The starting design was a 112-residue nanobody directed at the late competence development protein ComFB. All structures and outcomes described here were computed, and none was measured in an assay.

Target sequence: MYVVKNLMEEVVQKYYEKIIDELDVCKCEKCKADVMALALNRLPPRYCVTEEGKMYVKLKELEIQFEIDIIAALAAAAYIVKNNMRHEERDCKNEM

Starting nanobody: EVQLVESGGGLVQAGGSLRLSCVASGITLSNFFIAWYRQPPGNERDWVATILKSRTYYADSVKGRFTVSRDNAKNTLYLQMNSLEPEDTATYYCWDLTRQIWGQGTLVTVSS

Computed backbone of the complex, before any changes:
Amino acid sequence: MYVVKNLMEEVVQKYYEKIIDELDVCKCEKCKADVMALALNRLPPRYCVTEEGKMYVKLKELEIQFEIDIIAALAAAAYIVKNNMRHEERDCKNEM
Amino acid sequence: EVQLVESGGGLVQAGGSLRLSCVASGITLSNFFIAWYRQPPGNERDWVATILKSRTYYADSVKGRFTVSRDNAKNTLYLQMNSLEPEDTATYYCWDLTRQIWGQGTLVTVSS
């Protein structure tokens, strides 16, 4: 069974979890989703046709190739999310 | 307005050392994440090193020879370059990861 997937989504999620403590941004699910979306939009998509269960090898190749670009995209995305939260009436302070 | 200014470039003999500075203005100390890039003669800009809050990353070609550090009181990042080789000849840039801005660059020439 063949699927088309953007493998960058998996790799970016992994790096978000690795470096979230370096990012100055709320960790709630809403802010996480905003950071992920903004970061993915700064990165080239890596669509692959693959069978389920065979993505593991391709994910490691993407990590090696894009590590610094992914870190930069996440840092820039976090900065944008942090600034937008400060302008909204609803923010993540009620969740603390 | 945020500005990055590199300095410390110059001519050095192979095997020598040089320390580059990247001074930031218009930024508070938090979220000051910087990458160093270099552009050798030609036209490709290559990644050298990145410093986050507590993590540092280096290109394989400079590991063990280059060290990044910061002085938050001076709003300054440093790139210490040891055991320089002619292949390290390039214009070195600092780049703010969060604000996506470049400095103007400083030229390093390593003679054999």

Residues are numbered sequentially along each chain, not by an antibody scheme. The nanobody sat against a largely helical surface. In CDR2, Lys53 and Ser54 hydrogen-bonded to target Glu22, with Arg55 alongside, while Leu52, Tyr57 and framework Trp47 covered a patch formed by target Ile68 and Ile71. CDR3 lay across target Ala72, Ala75 and Tyr79, and Asn31 of CDR1 hydrogen-bonded to target Asp24.

## Trial 1: Positions 52 and 99

With Leu52 to Gly and Arg99 to His, the modelled interface deteriorated. Leucine had rested on target Ile71 and arginine on target Tyr79. The variant had no reliable pose, perhaps because both substitutions shortened contacting side chains. Neither was kept.

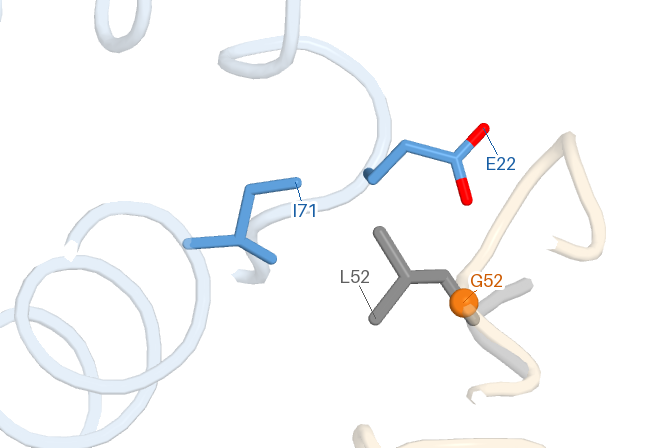
Leu52 to Gly, laid onto the earlier pose near target Glu22 and Ile71, with old side chains gray, new ones orange and target residues blue. Dashes in these pictures mark polar contacts in a single prediction; only those that persist from model to model count as bonds in the text.

## Trial 2: Positions 57 and 98

Tyr57 to His with Thr98 to Leu scored below the starting design, which was retained. Tyrosine had covered target Ile68 and Ile71, and threonine had met Ala75 and Tyr79. The variant could not be placed confidently, leaving the cause open.

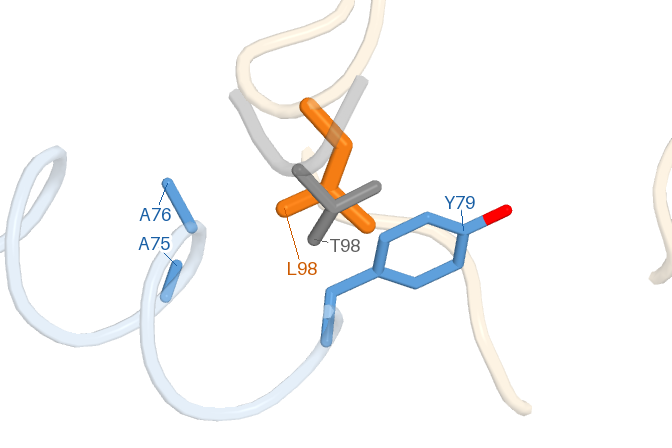
Thr98 to Leu beside target Ala75, Ala76 and Tyr79.

## Trial 3: Positions 98 and 100

Thr98 to Ser and Gln100 to Glu sent computed binding sharply up. Glutamine had only grazed the target, whereas glutamate formed a salt bridge with target Arg42 and lay against Ala76. Serine kept target Tyr79 but released Ala75, and binder Trp47 gained target Ile64. The charge pair probably mattered, though it was not tested alone. This became the working design.

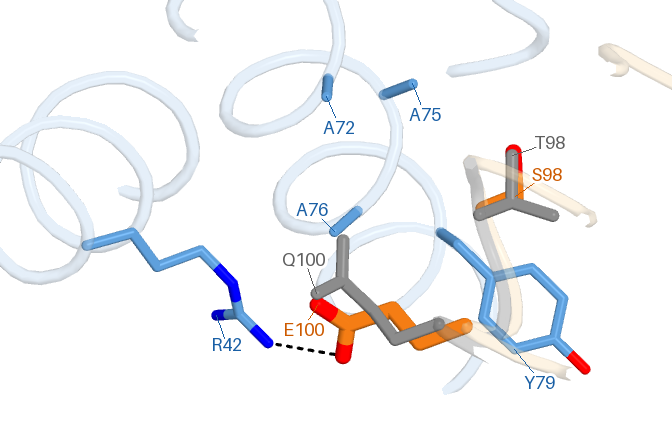
Thr98 to Ser and Gln100 to Glu with target Arg42, Ala72, Ala75, Ala76 and Tyr79.

## Trial 4: Positions 55, 98 and 100

Arg55 to Asp, Ser98 to Met and Glu100 to Pro underperformed badly in silico and were discarded. No dependable pose emerged. Proline could not supply the salt bridge to target Arg42, and aspartate put negative charge where arginine had lain against target Glu22.

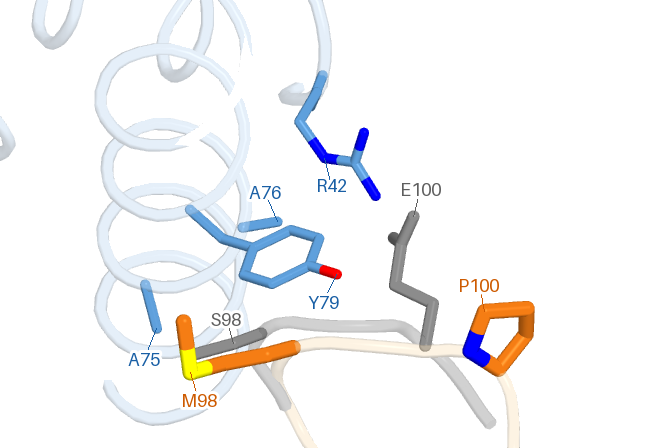
Ser98 to Met and Glu100 to Pro near target Arg42, Ala75, Ala76 and Tyr79.

## Trial 5: Positions 54 and 98

Ser54 to Asp plus Ser98 to Asp was expected to reduce affinity greatly and was dropped. The serines had met target Glu22 and Tyr79, respectively. The variant's placement was uncertain, but replacing a hydrogen-bond donor with a carboxylate beside Glu22 would plausibly cause repulsion.

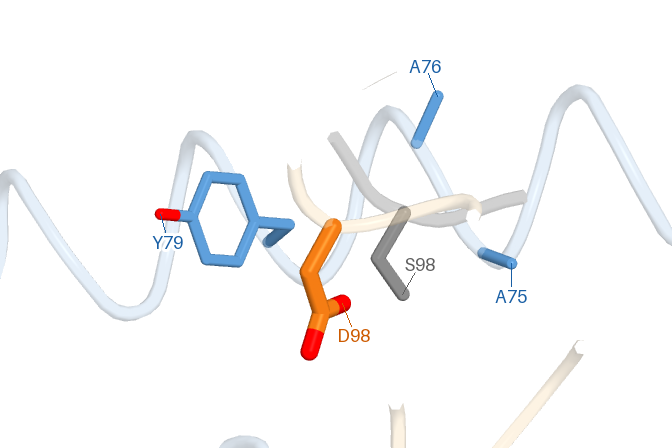
Ser98 to Asp, laid onto the earlier pose near target Ala75, Ala76 and Tyr79.

## Trial 6: Positions 55 and 57

After Arg55 to Val and Tyr57 to Val, computed binding fell steeply. Valine's side chain cannot reproduce arginine's hydrogen bond to the backbone of target Lys18, and offers less cover than tyrosine for target Ile68 and Ile71. No convincing pose was found, and the working design stood.

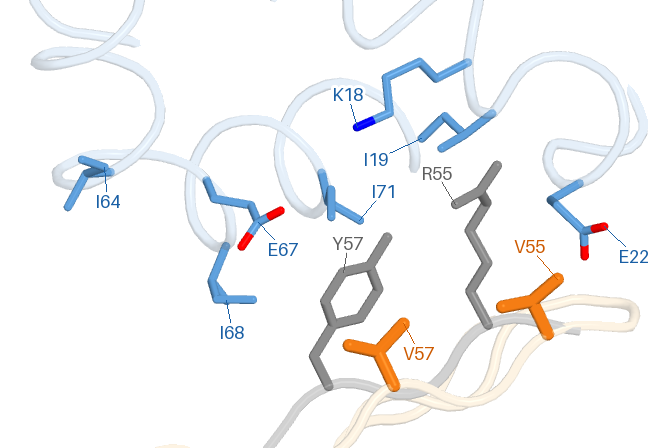
Arg55 to Val and Tyr57 to Val near target Lys18, Ile19, Glu22, Ile64, Glu67, Ile68 and Ile71.

## Trial 7: Positions 57 and 97

Tyr57 to Leu with Leu97 to Tyr scored far below the working design and was set aside. Each position had bridged neighboring target residues. Now Leu57 held Ile68 without Ile71, and Tyr97 held Ala72 without Ala75. Binder Phe33 picked up Ala75, but Arg55 stopped resting on target Glu22, suggesting a shifted fit.

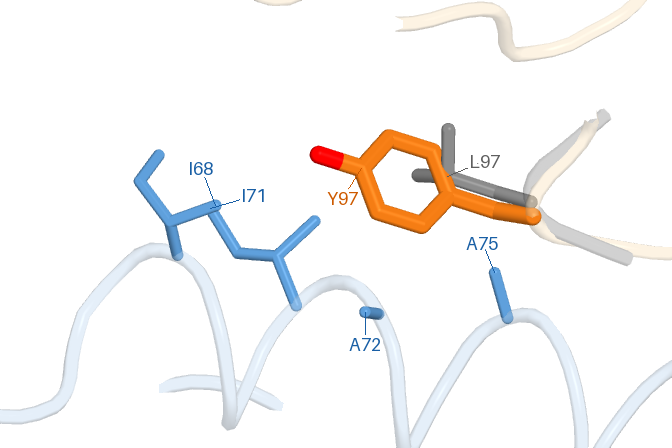
Leu97 to Tyr beside target Ile68, Ile71, Ala72 and Ala75.

## Trial 8: Positions 54 and 57

The modelled interface deteriorated with Ser54 to Thr and Tyr57 to His, and the pair was not adopted. Threonine preserved serine's hydrogen bonds to target Glu22. The smaller, more polar histidine kept target Ile71 but lost Ile68, making it the likelier cause. Binder Trp47 also left target Ile64.

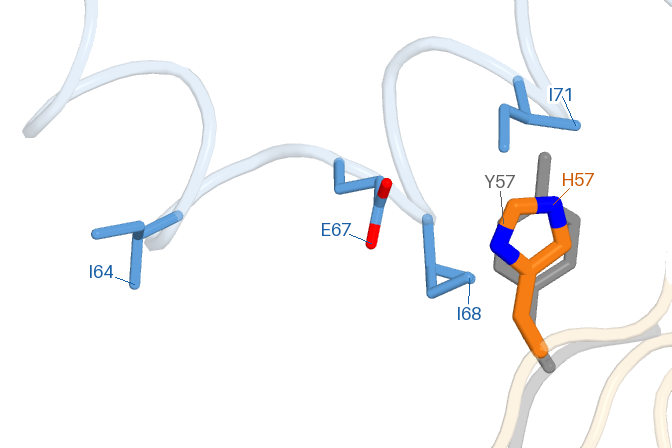
Tyr57 to His beside target Ile64, Glu67, Ile68 and Ile71.

## Trial 9: Positions 54 and 55

Ser54 to Thr with Arg55 to Lys outperformed the working design in silico and replaced it. Threonine again held target Glu22. Lysine retained the hydrogen bond to the backbone of target Lys18 without arginine's close approach to that residue's positive charge, which may have eased repulsion, and its own backbone bonded to Glu22. Binder Asn31 regained target Asp24, while Trp47 lost target Ile64.

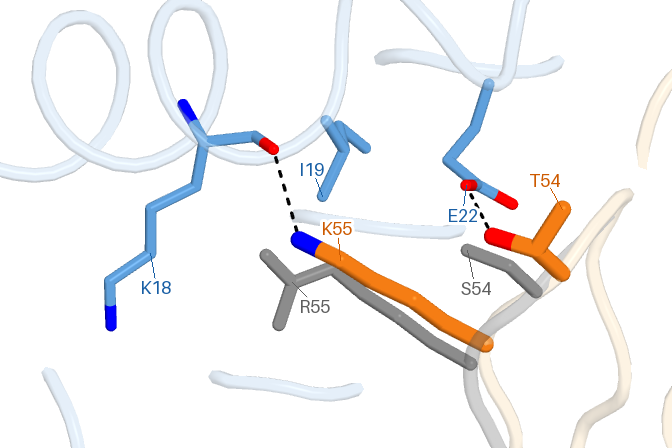
Arg55 to Lys and Ser54 to Thr with target Lys18, Ile19 and Glu22.

## Trial 10: Positions 52 and 99

Leu52 to Ile and Arg99 to Lys lowered computed binding greatly and were discarded. Leucine had touched target Glu22 and Ile71, and arginine target Tyr79. Both substitutions were conservative, yet no reliable pose remained, hinting that shape mattered at one or both sites.

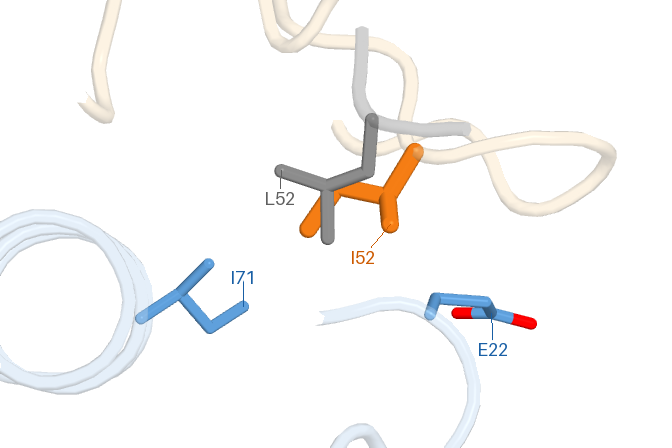
Leu52 to Ile near target Glu22 and Ile71.

## Trial 11: Positions 54, 57 and 97

Thr54 to Asn, Tyr57 to Phe and Leu97 to Ile scored well below the working design, which stayed. Asparagine kept only the backbone bond to target Glu22, phenylalanine lost target Ile68, and isoleucine lost target Ala75, which binder Phe33 took up. Binder Asn31 also released target Asp24. The losses may have accumulated.

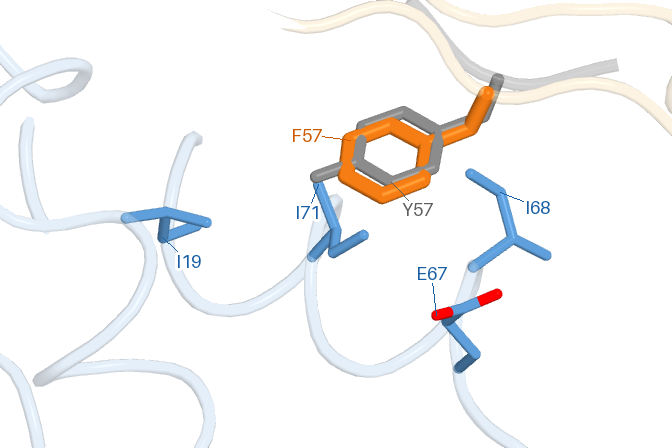
Tyr57 to Phe beside target Ile19, Glu67, Ile68 and Ile71.

## Trial 12: Positions 50, 52 and 97

Under Thr50 to Ile, Leu52 to Phe and Leu97 to Tyr, the modelled interface deteriorated severely. Isoleucine firmed up a marginal contact with target Ile68, and binder Trp47 gained target Ile64 and Gln65. However, Tyr97 ceded target Ala75 to binder Phe33, while Phe52, Lys53 and Thr54 lost their interactions with target Glu22. Added bulk may have displaced CDR2. None was kept.

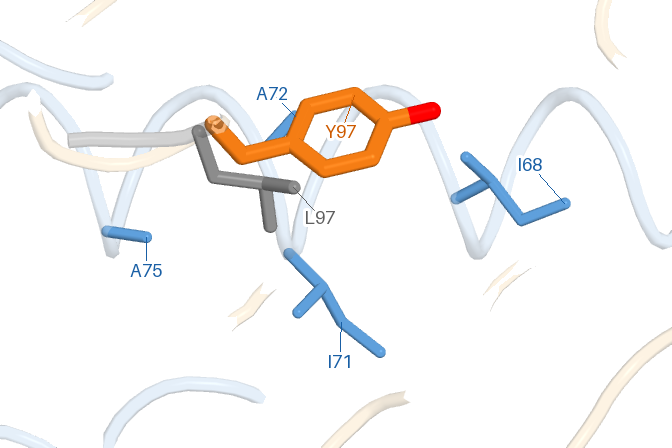
Leu97 to Tyr with target Ile68, Ile71, Ala72 and Ala75.

## Trial 13: Positions 55 and 95

Lys55 to Gly with Trp95 to Phe underperformed in silico and was dropped. Neither residue at 95 held a steady contact, so the likelier cost came from glycine, which lost target Lys18 and Glu22. Binder Thr54 and Asn31 also lost hydrogen bonds and Leu97 left target Ala75, although Phe33 gained nonpolar contacts.

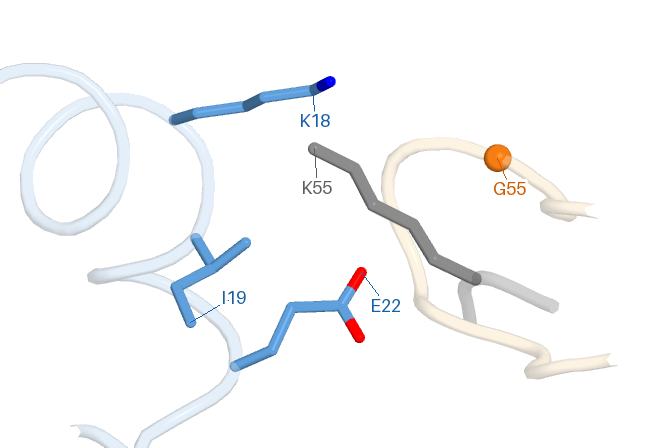
Lys55 to Gly near target Lys18, Ile19 and Glu22.

## Trial 14: Positions 31, 33 and 57

Asn31 to Ser, Phe33 to Asn and Tyr57 to Trp were together expected to enhance affinity, and all were carried forward. The larger indole retained target Ile68 and Ile71 and reached Ile19. Serine gave up target Asp24, and asparagine only brushed target Leu23, which binder Leu52 now covered. Broader hydrophobic burial plausibly outweighed the CDR1 losses, although no substitution was isolated.

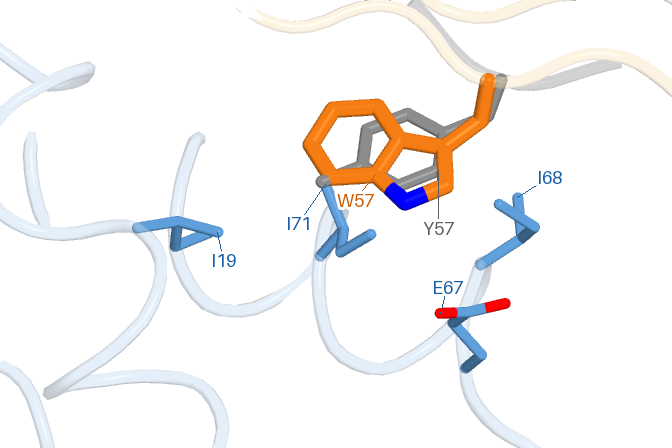
Tyr57 to Trp beside target Ile19, Glu67, Ile68 and Ile71.

## Trial 15: Positions 33 and 100

Computed binding went down with Asn33 to His and Glu100 to Ile, so neither was retained. Histidine bonded to the backbone of target Glu22 and met Leu23, which binder Leu52 relinquished. Isoleucine lost the salt bridge to target Arg42 and the contact with Ala76, probably the greater cost.

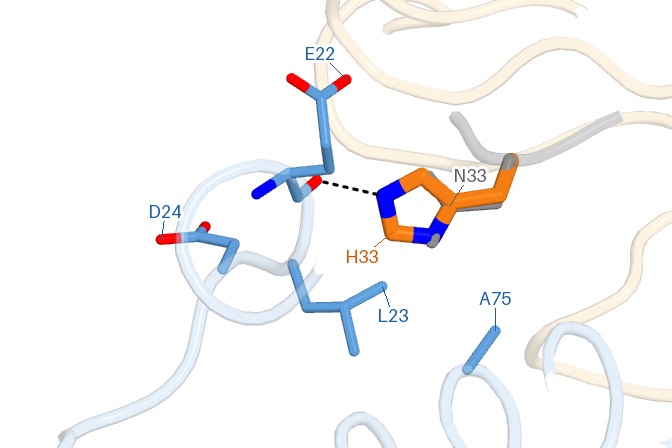
Asn33 to His near target Glu22, Leu23, Asp24 and Ala75.

## Trial 16: Positions 33, 57 and 97

Asn33 to Leu, Trp57 to Val and Leu97 to Glu scored far below the working design and were discarded. No trustworthy pose resulted. Valine removed the ring spanning the target's isoleucines, and glutamate brought charge to nonpolar target Ala72 and Ala75. Either could account for the decline.

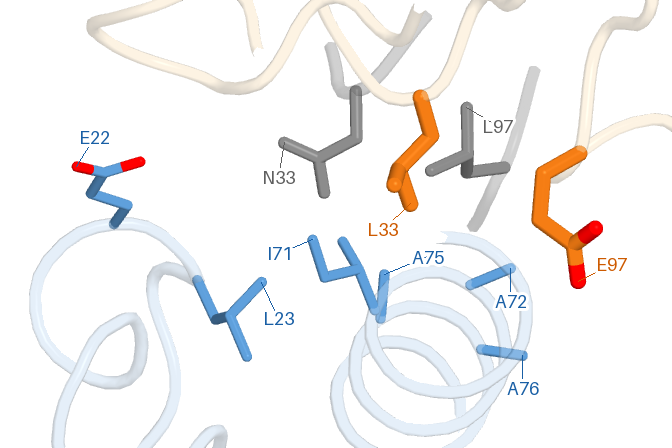
Leu97 to Glu and Asn33 to Leu near target Glu22, Leu23, Ile71, Ala72, Ala75 and Ala76.

## Trial 17: Positions 98 and 99

Ser98 to Thr with Arg99 to Tyr was expected to reduce affinity substantially and was not kept. Both positions still met target Tyr79, though binder Glu100 slipped off target Ala76. The contacts do not explain so large a fall.

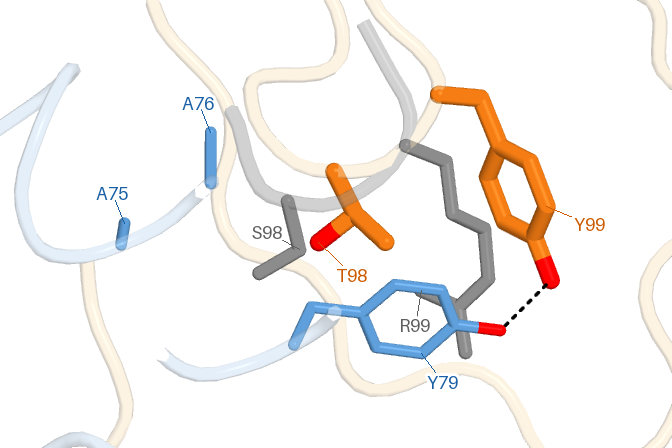
Ser98 to Thr and Arg99 to Tyr beside target Ala75, Ala76 and Tyr79.

## The resulting design

The best design came from trial 14. It scored far above the start and had a confidently predicted interface. Its new residues were Ser31, Asn33, Thr54, Lys55, Trp57, Ser98 and Glu100.

Final nanobody: EVQLVESGGGLVQAGGSLRLSCVASGITLSSFNIAWYRQPPGNERDWVATILKTKTWYADSVKGRFTVSRDNAKNTLYLQMNSLEPEDTATYYCWDLSREIWGQGTLVTVSS

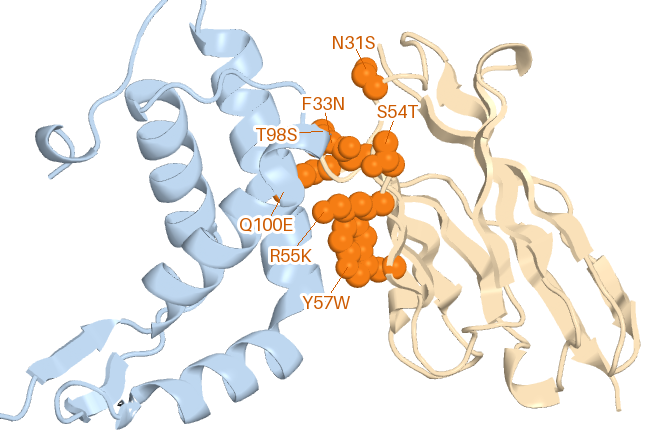
The final complex, with the target pale blue, the binder pale orange and side chains that differ from the start as orange spheres.

Although substitutions were always tested in groups, the predictions favored a consistent pattern. Target Glu22 was best held by the CDR2 backbone and a small hydroxyl side chain at binder position 54, with Lys55 reaching the backbone of target Lys18. The target's Ile19, Leu23, Ile68 and Ile71 suited broad nonpolar cover from binder Leu52, Trp57 and Trp47. In CDR3, the models favored Leu97 across target Ala72 and Ala75, Ser98 and Arg99 against target Tyr79, and Glu100 paired with target Arg42. They disfavored variants with acidic residues at 54 or 55, smaller side chains at 57, replacements for either leucine or Arg99, or no negative charge at 100.